Mutations in an antibody Fv designed against an Aeropyrum ArnR1-like protein

The target is an ArnR1-like winged helix-turn-helix domain-containing protein from Aeropyrum, possibly represented here by a single domain. The site is mostly helical, with strand and loop residues alongside, and mixes nonpolar patches with charged side chains.

Target sequence: MARELENCMHVLRVVSILDGERMETIVNAAPAFGIGRGDINDCLGLLAASGLIRLCKGRVRITWSGREKLQRLLEGKLAPKGNSSRSST

Starting Fv: VH: QVQLVQSGAEVKKPGASVKVSCKASGYDLNYAVIHWVRQAPGQGLEWIGKIVWLIGITHFNQKFEDRATLTVDRSTSTVYMELSSLRSEDTAVYYCAKQGVFGLKYWGQGTTVTVSS VL: DIQMTQSPSSLSASVGDRVTITCRTSGNIEGQLAWYQQKPGKAPKLLIYNADSLEDAVPSRFSGSGSGTDYTLTISSLQPEDFATYYCQHYYSIRWTFGGGTKVEIK

All structures here are computed, and each outcome reflects a prediction about the interface, not a measured affinity. HC and LC mark the binder's heavy and light chains, and residues without a prefix belong to the target. Numbering is sequential along each chain.

Initially, the first two HC loops cover Ile17, Leu18 and Phe33, while the third meets the helix bearing Arg67. The LC also contacts this helix, together with Arg54 and Arg61. Each step modifies the working design, the best so far, and mutations are carried forward only where stated.

1. LC Gln32 to Thr is paired with LC Tyr92 to Asp. The glutamine hydrogen-bonds to Arg67 and the Ile62 backbone, and the tyrosine lies against Arg61 and hydrogen-bonds to it. Predicted affinity falls sharply. No reliable binding arrangement emerges, so the loss of these contacts is only a possible cause.

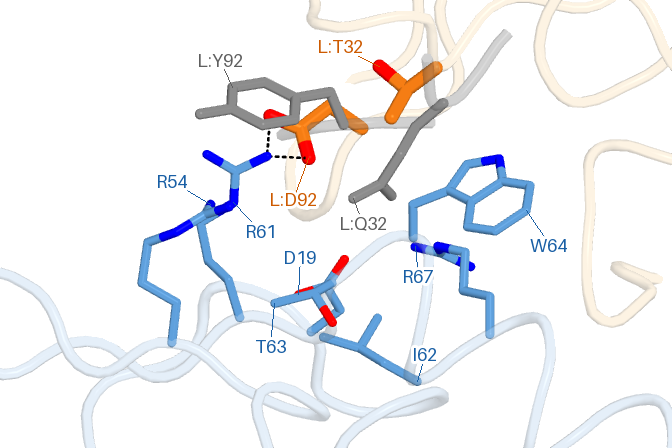
LC Tyr92 to Asp and LC Gln32 to Thr near Arg61, Ile62 and Arg67, with old side chains gray, new ones orange and target residues blue. The close-ups each come from a single predicted structure, whose polar contacts are dashed; the description keeps to bonds found in a majority of the models.

2. This step combines HC Asn30 to Leu, LC Glu30 to Leu and LC Gln32 to Glu. The asparagine grazes Phe33, the glutamate forms a salt bridge with Arg54, and the glutamine links Ile62 and Arg67. The result is a large fall in predicted affinity. The Fv cannot be placed with confidence, leaving each mutation's role unresolved.

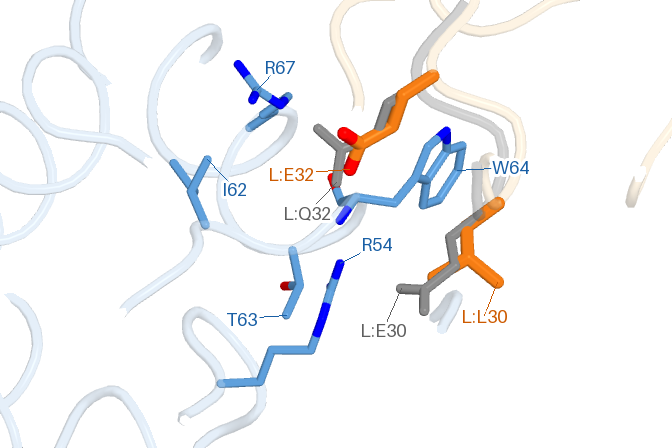
LC Gln32 to Glu and LC Glu30 to Leu beside Arg54, Ile62 and Arg67.

3. LC Glu30 to Asp shortens the partner of Arg54, while LC Gln32 to Glu replaces the amide bonded to Ile62 and Arg67. Predicted affinity falls steeply. The binding geometry is uncertain, though a shorter acid might reach Arg54 poorly, and glutamate cannot donate the amide's hydrogen bond.

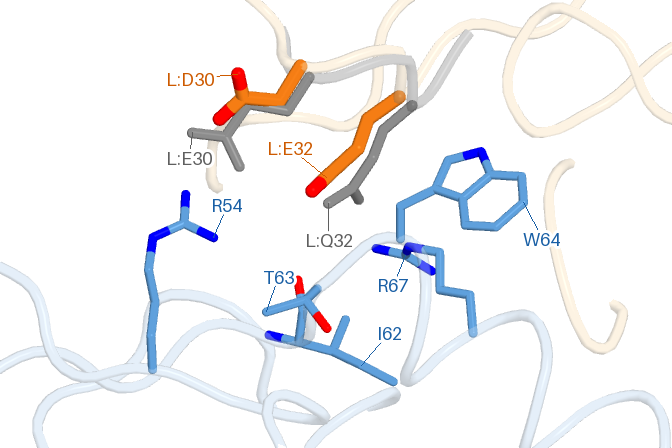
LC Gln32 to Glu and LC Glu30 to Asp, overlaid on the earlier design's pose near Arg54 and Arg67.

4. LC Asp52 to Tyr changes a residue that brushes Trp64, and LC Ser93 to Glu changes one without a stable contact. Predicted affinity rises, and both enter the working design. The tyrosine rests against Trp64, the glutamate lightly touches Arg61, and HC Phe102 gains contact with Glu68. Aromatic packing plausibly helps, although the two mutations are not tested separately.

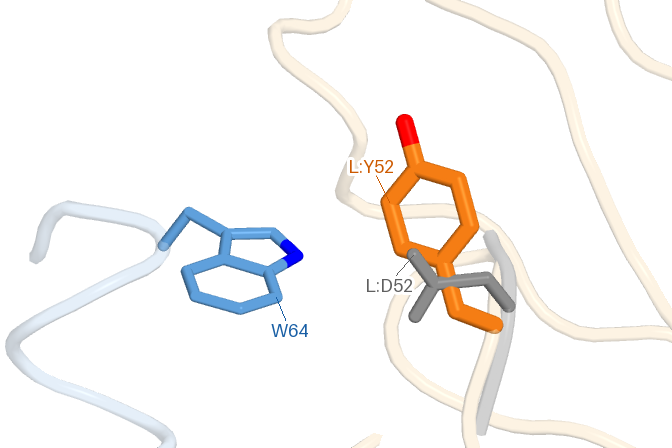
LC Asp52 to Tyr beside Trp64.

5. The mutations are HC Leu54 to Glu, LC Gln32 to Asp and LC Tyr52 to Lys. The leucine covers Ala32 and Phe33, the glutamine bonds to Ile62 and Arg67, and the tyrosine meets Trp64. Predicted affinity is essentially unchanged. HC Glu54 keeps the packing and LC Asp32 forms a salt bridge with Arg67, but LC Lys52 leaves Trp64 and LC Asn50 loses its hydrogen bonds there. Gains and losses may cancel.

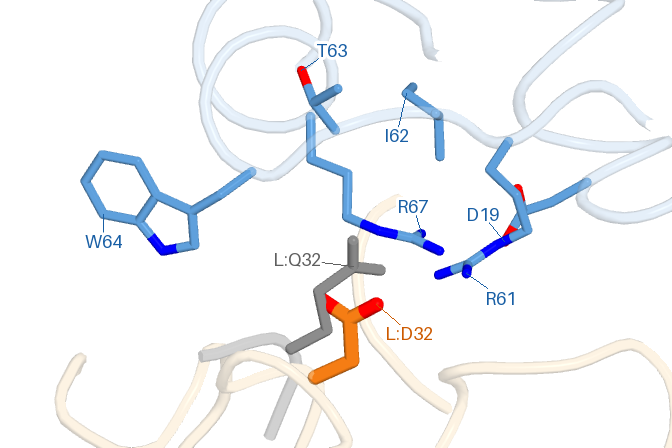
LC Gln32 to Asp near Ile62, Trp64 and Arg67.

6. HC Phe102 to Tyr adds a hydroxyl to a ring lying against Arg67, Glu68 and Gln71. Predicted affinity falls. The tyrosine touches and hydrogen-bonds to Gln71 but gives up the other contacts, suggesting that accommodating the polar group shifts the ring unfavorably.

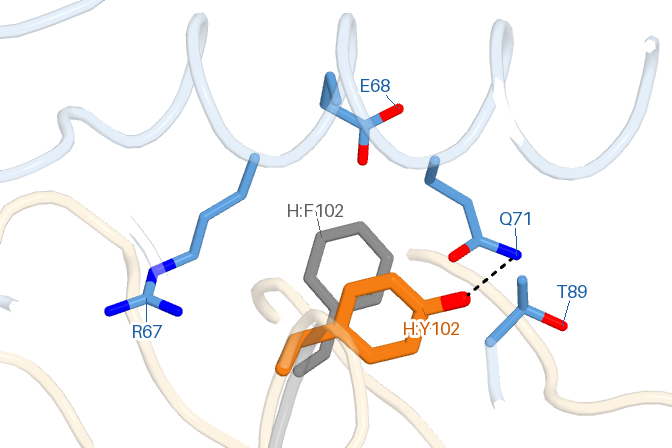
HC Phe102 to Tyr beside Arg67, Glu68 and Gln71.

7. HC Ile57 to Thr accompanies LC Tyr91 to Trp and LC Tyr92 to Ser. The isoleucine skims Leu18, Glu21 and Thr25, while the tyrosines hydrogen-bond through their backbones to Arg67 and Arg61, respectively. A large fall in predicted affinity follows. Both bonds disappear, although the tryptophan still contacts Arg67. LC Gln32 also stops packing against Arg67, and HC Ile55 against Leu18. The larger ring may disturb the fit, but any of the three mutations could contribute.

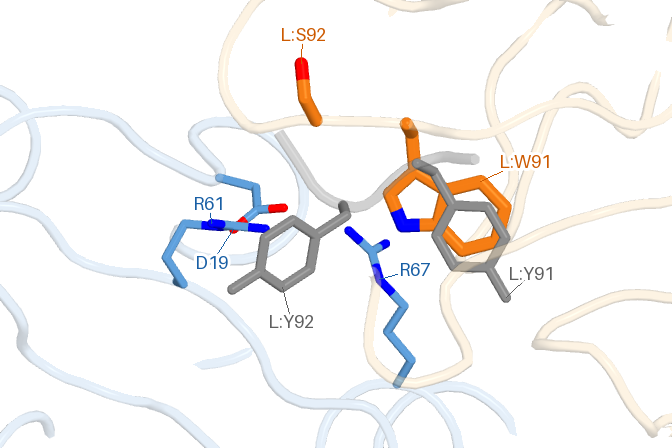
LC Tyr91 to Trp and LC Tyr92 to Ser near Asp19, Arg61 and Arg67.

8. LC Gln32 to Glu is made alone, changing the partner of Arg67 and the Ile62 backbone. Predicted affinity falls. The glutamate forms salt bridges with Arg61 and Arg67 and bonds to the Trp64 backbone, but loses Ile62. The new pairings may not repay that loss and the cost of burying a charge. Aspartate is tolerated within step 5, so geometry probably matters too.

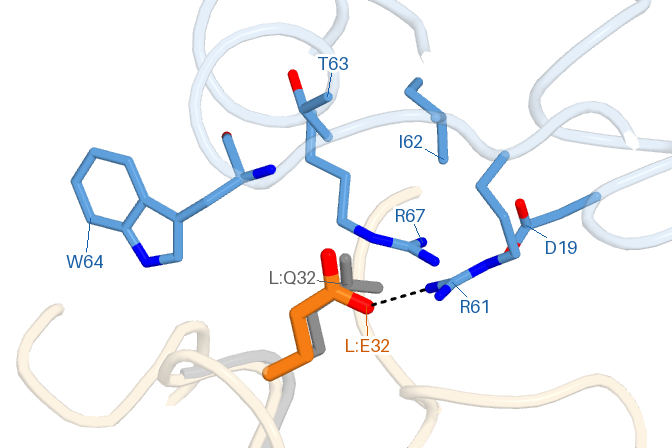
LC Gln32 to Glu among Arg61, Ile62, Trp64 and Arg67.

9. HC Phe102 to Val removes the ring contacting Arg67, Glu68 and Gln71. Predicted affinity holds about level. Valine retains only Arg67, while LC Tyr49 reaches Gln71 and LC Ser53 hydrogen-bonds to Glu68, perhaps compensating for the smaller side chain.

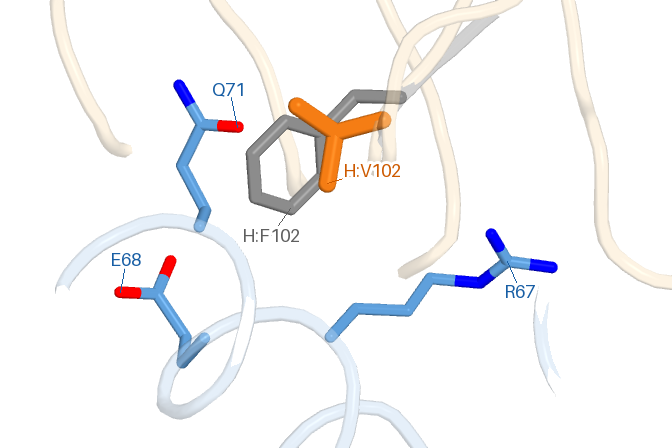
HC Phe102 to Val beside Arg67, Glu68 and Gln71.

10. LC Ile29 to Val and LC Glu55 to Lys alter residues without persistent target contacts, and LC Tyr92 to Phe alters one whose backbone bonds to Arg61. Predicted affinity rises, so all three are kept. The first two remain out of contact, and the phenylalanine only grazes Asp19 and Arg61. These contacts do not explain the gain.

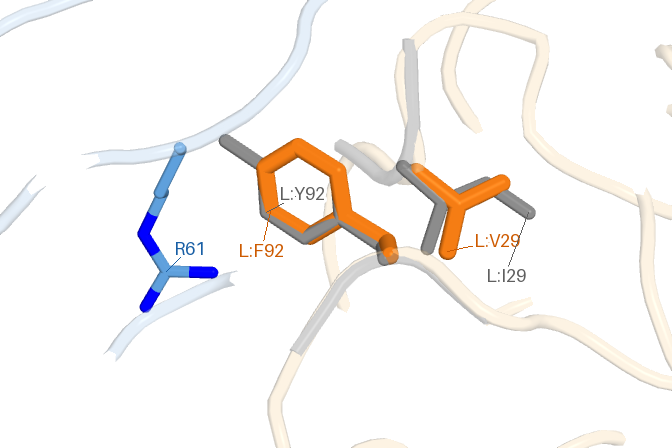
LC Tyr92 to Phe and LC Ile29 to Val, shown with Arg61.

11. HC Phe102 to Leu is combined with LC Tyr91 to Trp. Both original rings touch Arg67, with the phenylalanine extending to Glu68 and Gln71. Predicted affinity falls substantially. Both replacements still meet Arg67, but the LC backbone bond to it is gone, as are hydrogen bonds from LC Gln32 and LC Asn50 to the target backbone. The resemblance to step 7 casts suspicion on the tryptophan without isolating it.

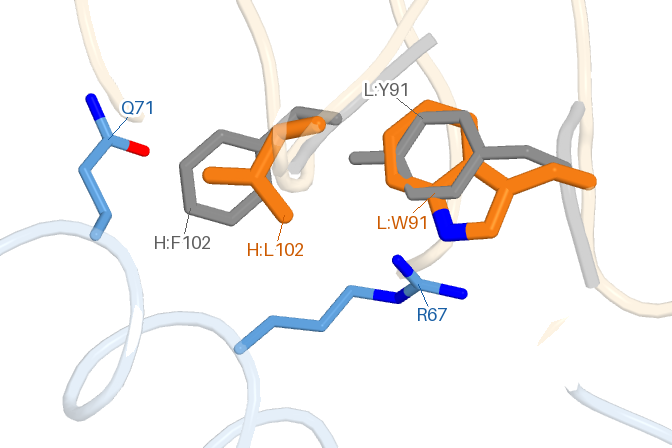
HC Phe102 to Leu and LC Tyr91 to Trp near Arg67 and Gln71, with the old binder overlaid on the new pose.

12. This step makes HC Asn30 to Lys, HC Val101 to Glu and LC Gly31 to Val. The asparagine and glycine brush Phe33 and Trp64, respectively, while HC Val101 sits against Arg67, Leu70 and Gln71. There is a steep fall in predicted affinity. HC Lys30 meets Phe33, HC Glu101 lies against Leu70 and Leu74, and LC Val31 replaces LC Tyr52 against Trp64. Placing a charge among leucines is a likely penalty, and the rearrangement at Trp64 may add another.

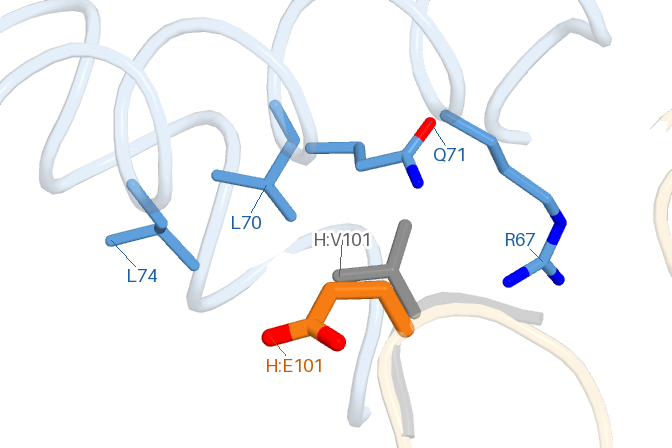
HC Val101 to Glu near Arg67, Leu70, Gln71 and Leu74.

13. HC Lys105 to Asp reverses the charge of a residue with no lasting target contact. Predicted affinity rises, and the working design takes the mutation. The aspartate makes only marginal contact with Ser88. A better electrostatic match to this arginine-rich target is possible, but no direct pairing demonstrates it.

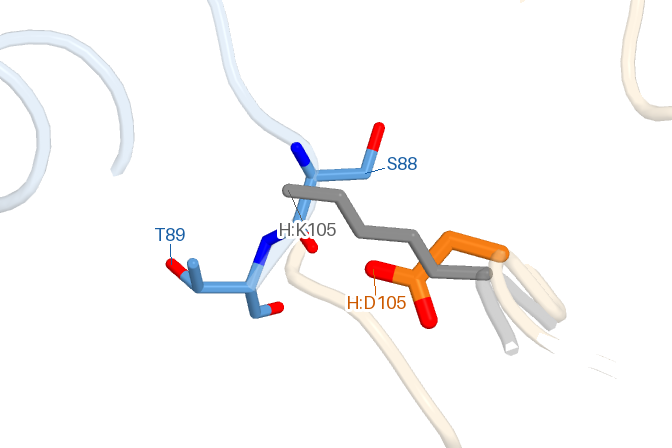
HC Lys105 to Asp near Ser88 and Thr89.

14. LC Leu54 to Tyr changes a noncontacting residue, and LC Phe92 to Trp enlarges a ring skimming Asp19 and Arg61. Predicted affinity scarcely moves. The tyrosine stays out of contact, while the tryptophan packs against Arg61 and bonds to it through the backbone. Lost hydrogen bonds to Ile62 and Trp64 may offset this.

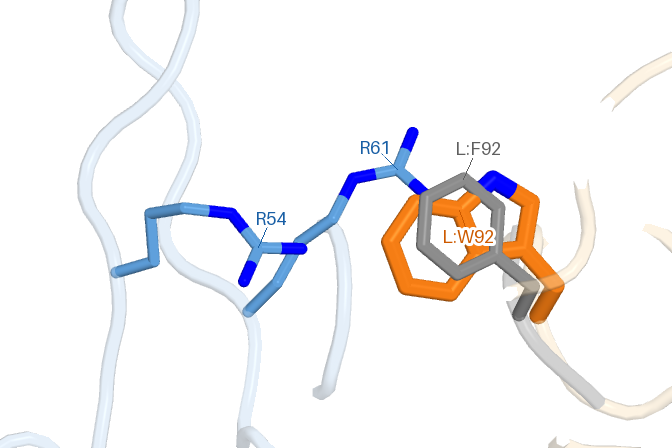
LC Phe92 to Trp beside Arg54 and Arg61.

15. HC Lys50 to Tyr and HC Lys98 to Asn replace lysines that lightly touch Asp19 and Ser88, respectively. Predicted affinity falls sharply. The tyrosine still grazes Asp19 and the asparagine has no stable contact, while HC Gln99 loses its bond to Ser16 and LC Ile94 leaves Glu21. The lysines may support nearby loops indirectly.

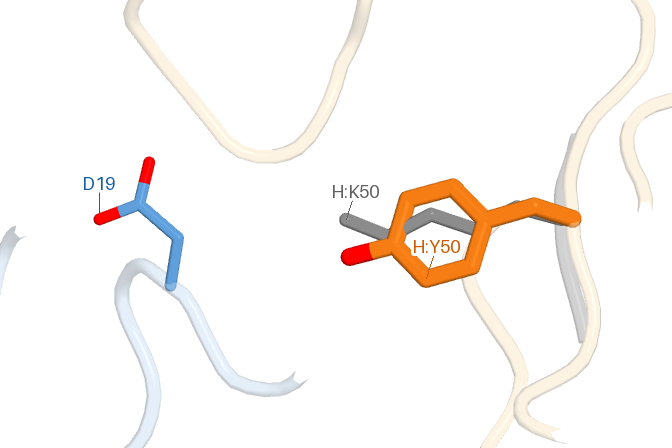
HC Lys50 to Tyr beside Asp19.

16. HC Gln99 to Glu, HC Val101 to Ile and LC Gln32 to Glu are made together. The glutamines bond to the Ser16 and Ile62 backbones, respectively, and the valine contacts Arg67, Leu70 and Gln71. Predicted affinity falls. Isoleucine additionally reaches Leu74, but both backbone bonds vanish, and LC Glu32 approaches the like-charged Asp19 while pairing with Arg54, Arg61 and Arg67. Repulsion and lost hydrogen bonds, including those from LC Asn50 to Trp64, probably outweigh the additions.

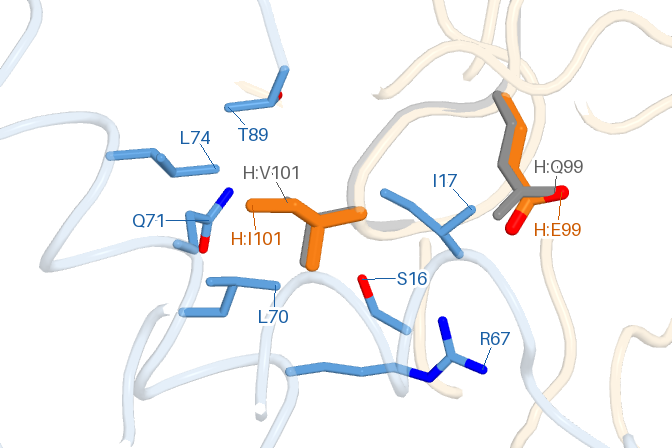
HC Val101 to Ile and HC Gln99 to Glu near Ser16, Arg67, Leu70 and Leu74.

17. LC Tyr52 to Arg and LC Phe92 to Thr remove one ring resting on Trp64 and another brushing Asp19 and Arg61. Predicted affinity stays about the same. Contact with Trp64 thins, while the threonine backbone bonds to Arg61, possibly balancing the loss.

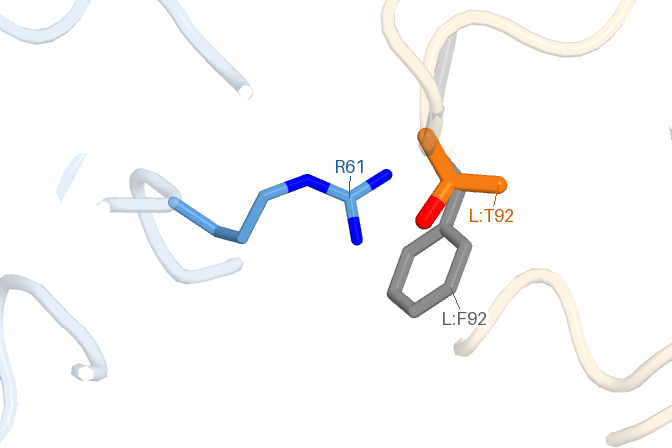
LC Phe92 to Thr beside Arg61.

The best design overall is the one from step 13, with a confidently modelled interface and much higher predicted affinity than the start. It carries HC Lys105 to Asp and, on the LC, Ile29 to Val, Asp52 to Tyr, Glu55 to Lys, Tyr92 to Phe and Ser93 to Glu.

Final Fv: VH: QVQLVQSGAEVKKPGASVKVSCKASGYDLNYAVIHWVRQAPGQGLEWIGKIVWLIGITHFNQKFEDRATLTVDRSTSTVYMELSSLRSEDTAVYYCAKQGVFGLDYWGQGTTVTVSS VL: DIQMTQSPSSLSASVGDRVTITCRTSGNVEGQLAWYQQKPGKAPKLLIYNAYSLKDAVPSRFSGSGSGTDYTLTISSLQPEDFATYYCQHYFEIRWTFGGGTKVEIK

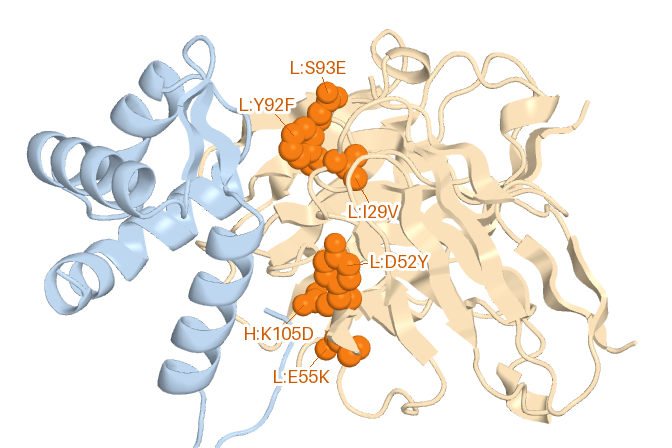
The final complex, with the target pale blue, the binder pale orange and side chains that differ from the start as orange spheres.

The predictions favor a binder that covers Ile17, Leu18 and Phe33 with largely nonpolar side chains, here HC Tyr31, HC Val33, HC Val52, HC Leu54 and HC Ile55, although most of these are never varied. Around Arg67, they favor nonpolar HC Val101, phenylalanine or valine at HC position 102, and LC Tyr91 with its backbone bond intact. Neutral amides at LC Gln32, LC Asn50 and HC Gln99 bond to the target backbone, while the acids LC Glu30 and LC Asp56 pair with Arg54 and Arg86. Tyrosine at LC position 52 suits Trp64, but this position and LC position 92 tolerate several alternatives.

Single mutations argue against glutamate at LC position 32 and tyrosine at HC position 102. Combined mutations caution, less conclusively, against tryptophan at LC position 91, an acid at HC position 101, and replacing HC Lys50 and HC Lys98 together. On this target, extra salt bridges do not by themselves raise predicted affinity when they displace existing backbone hydrogen bonds.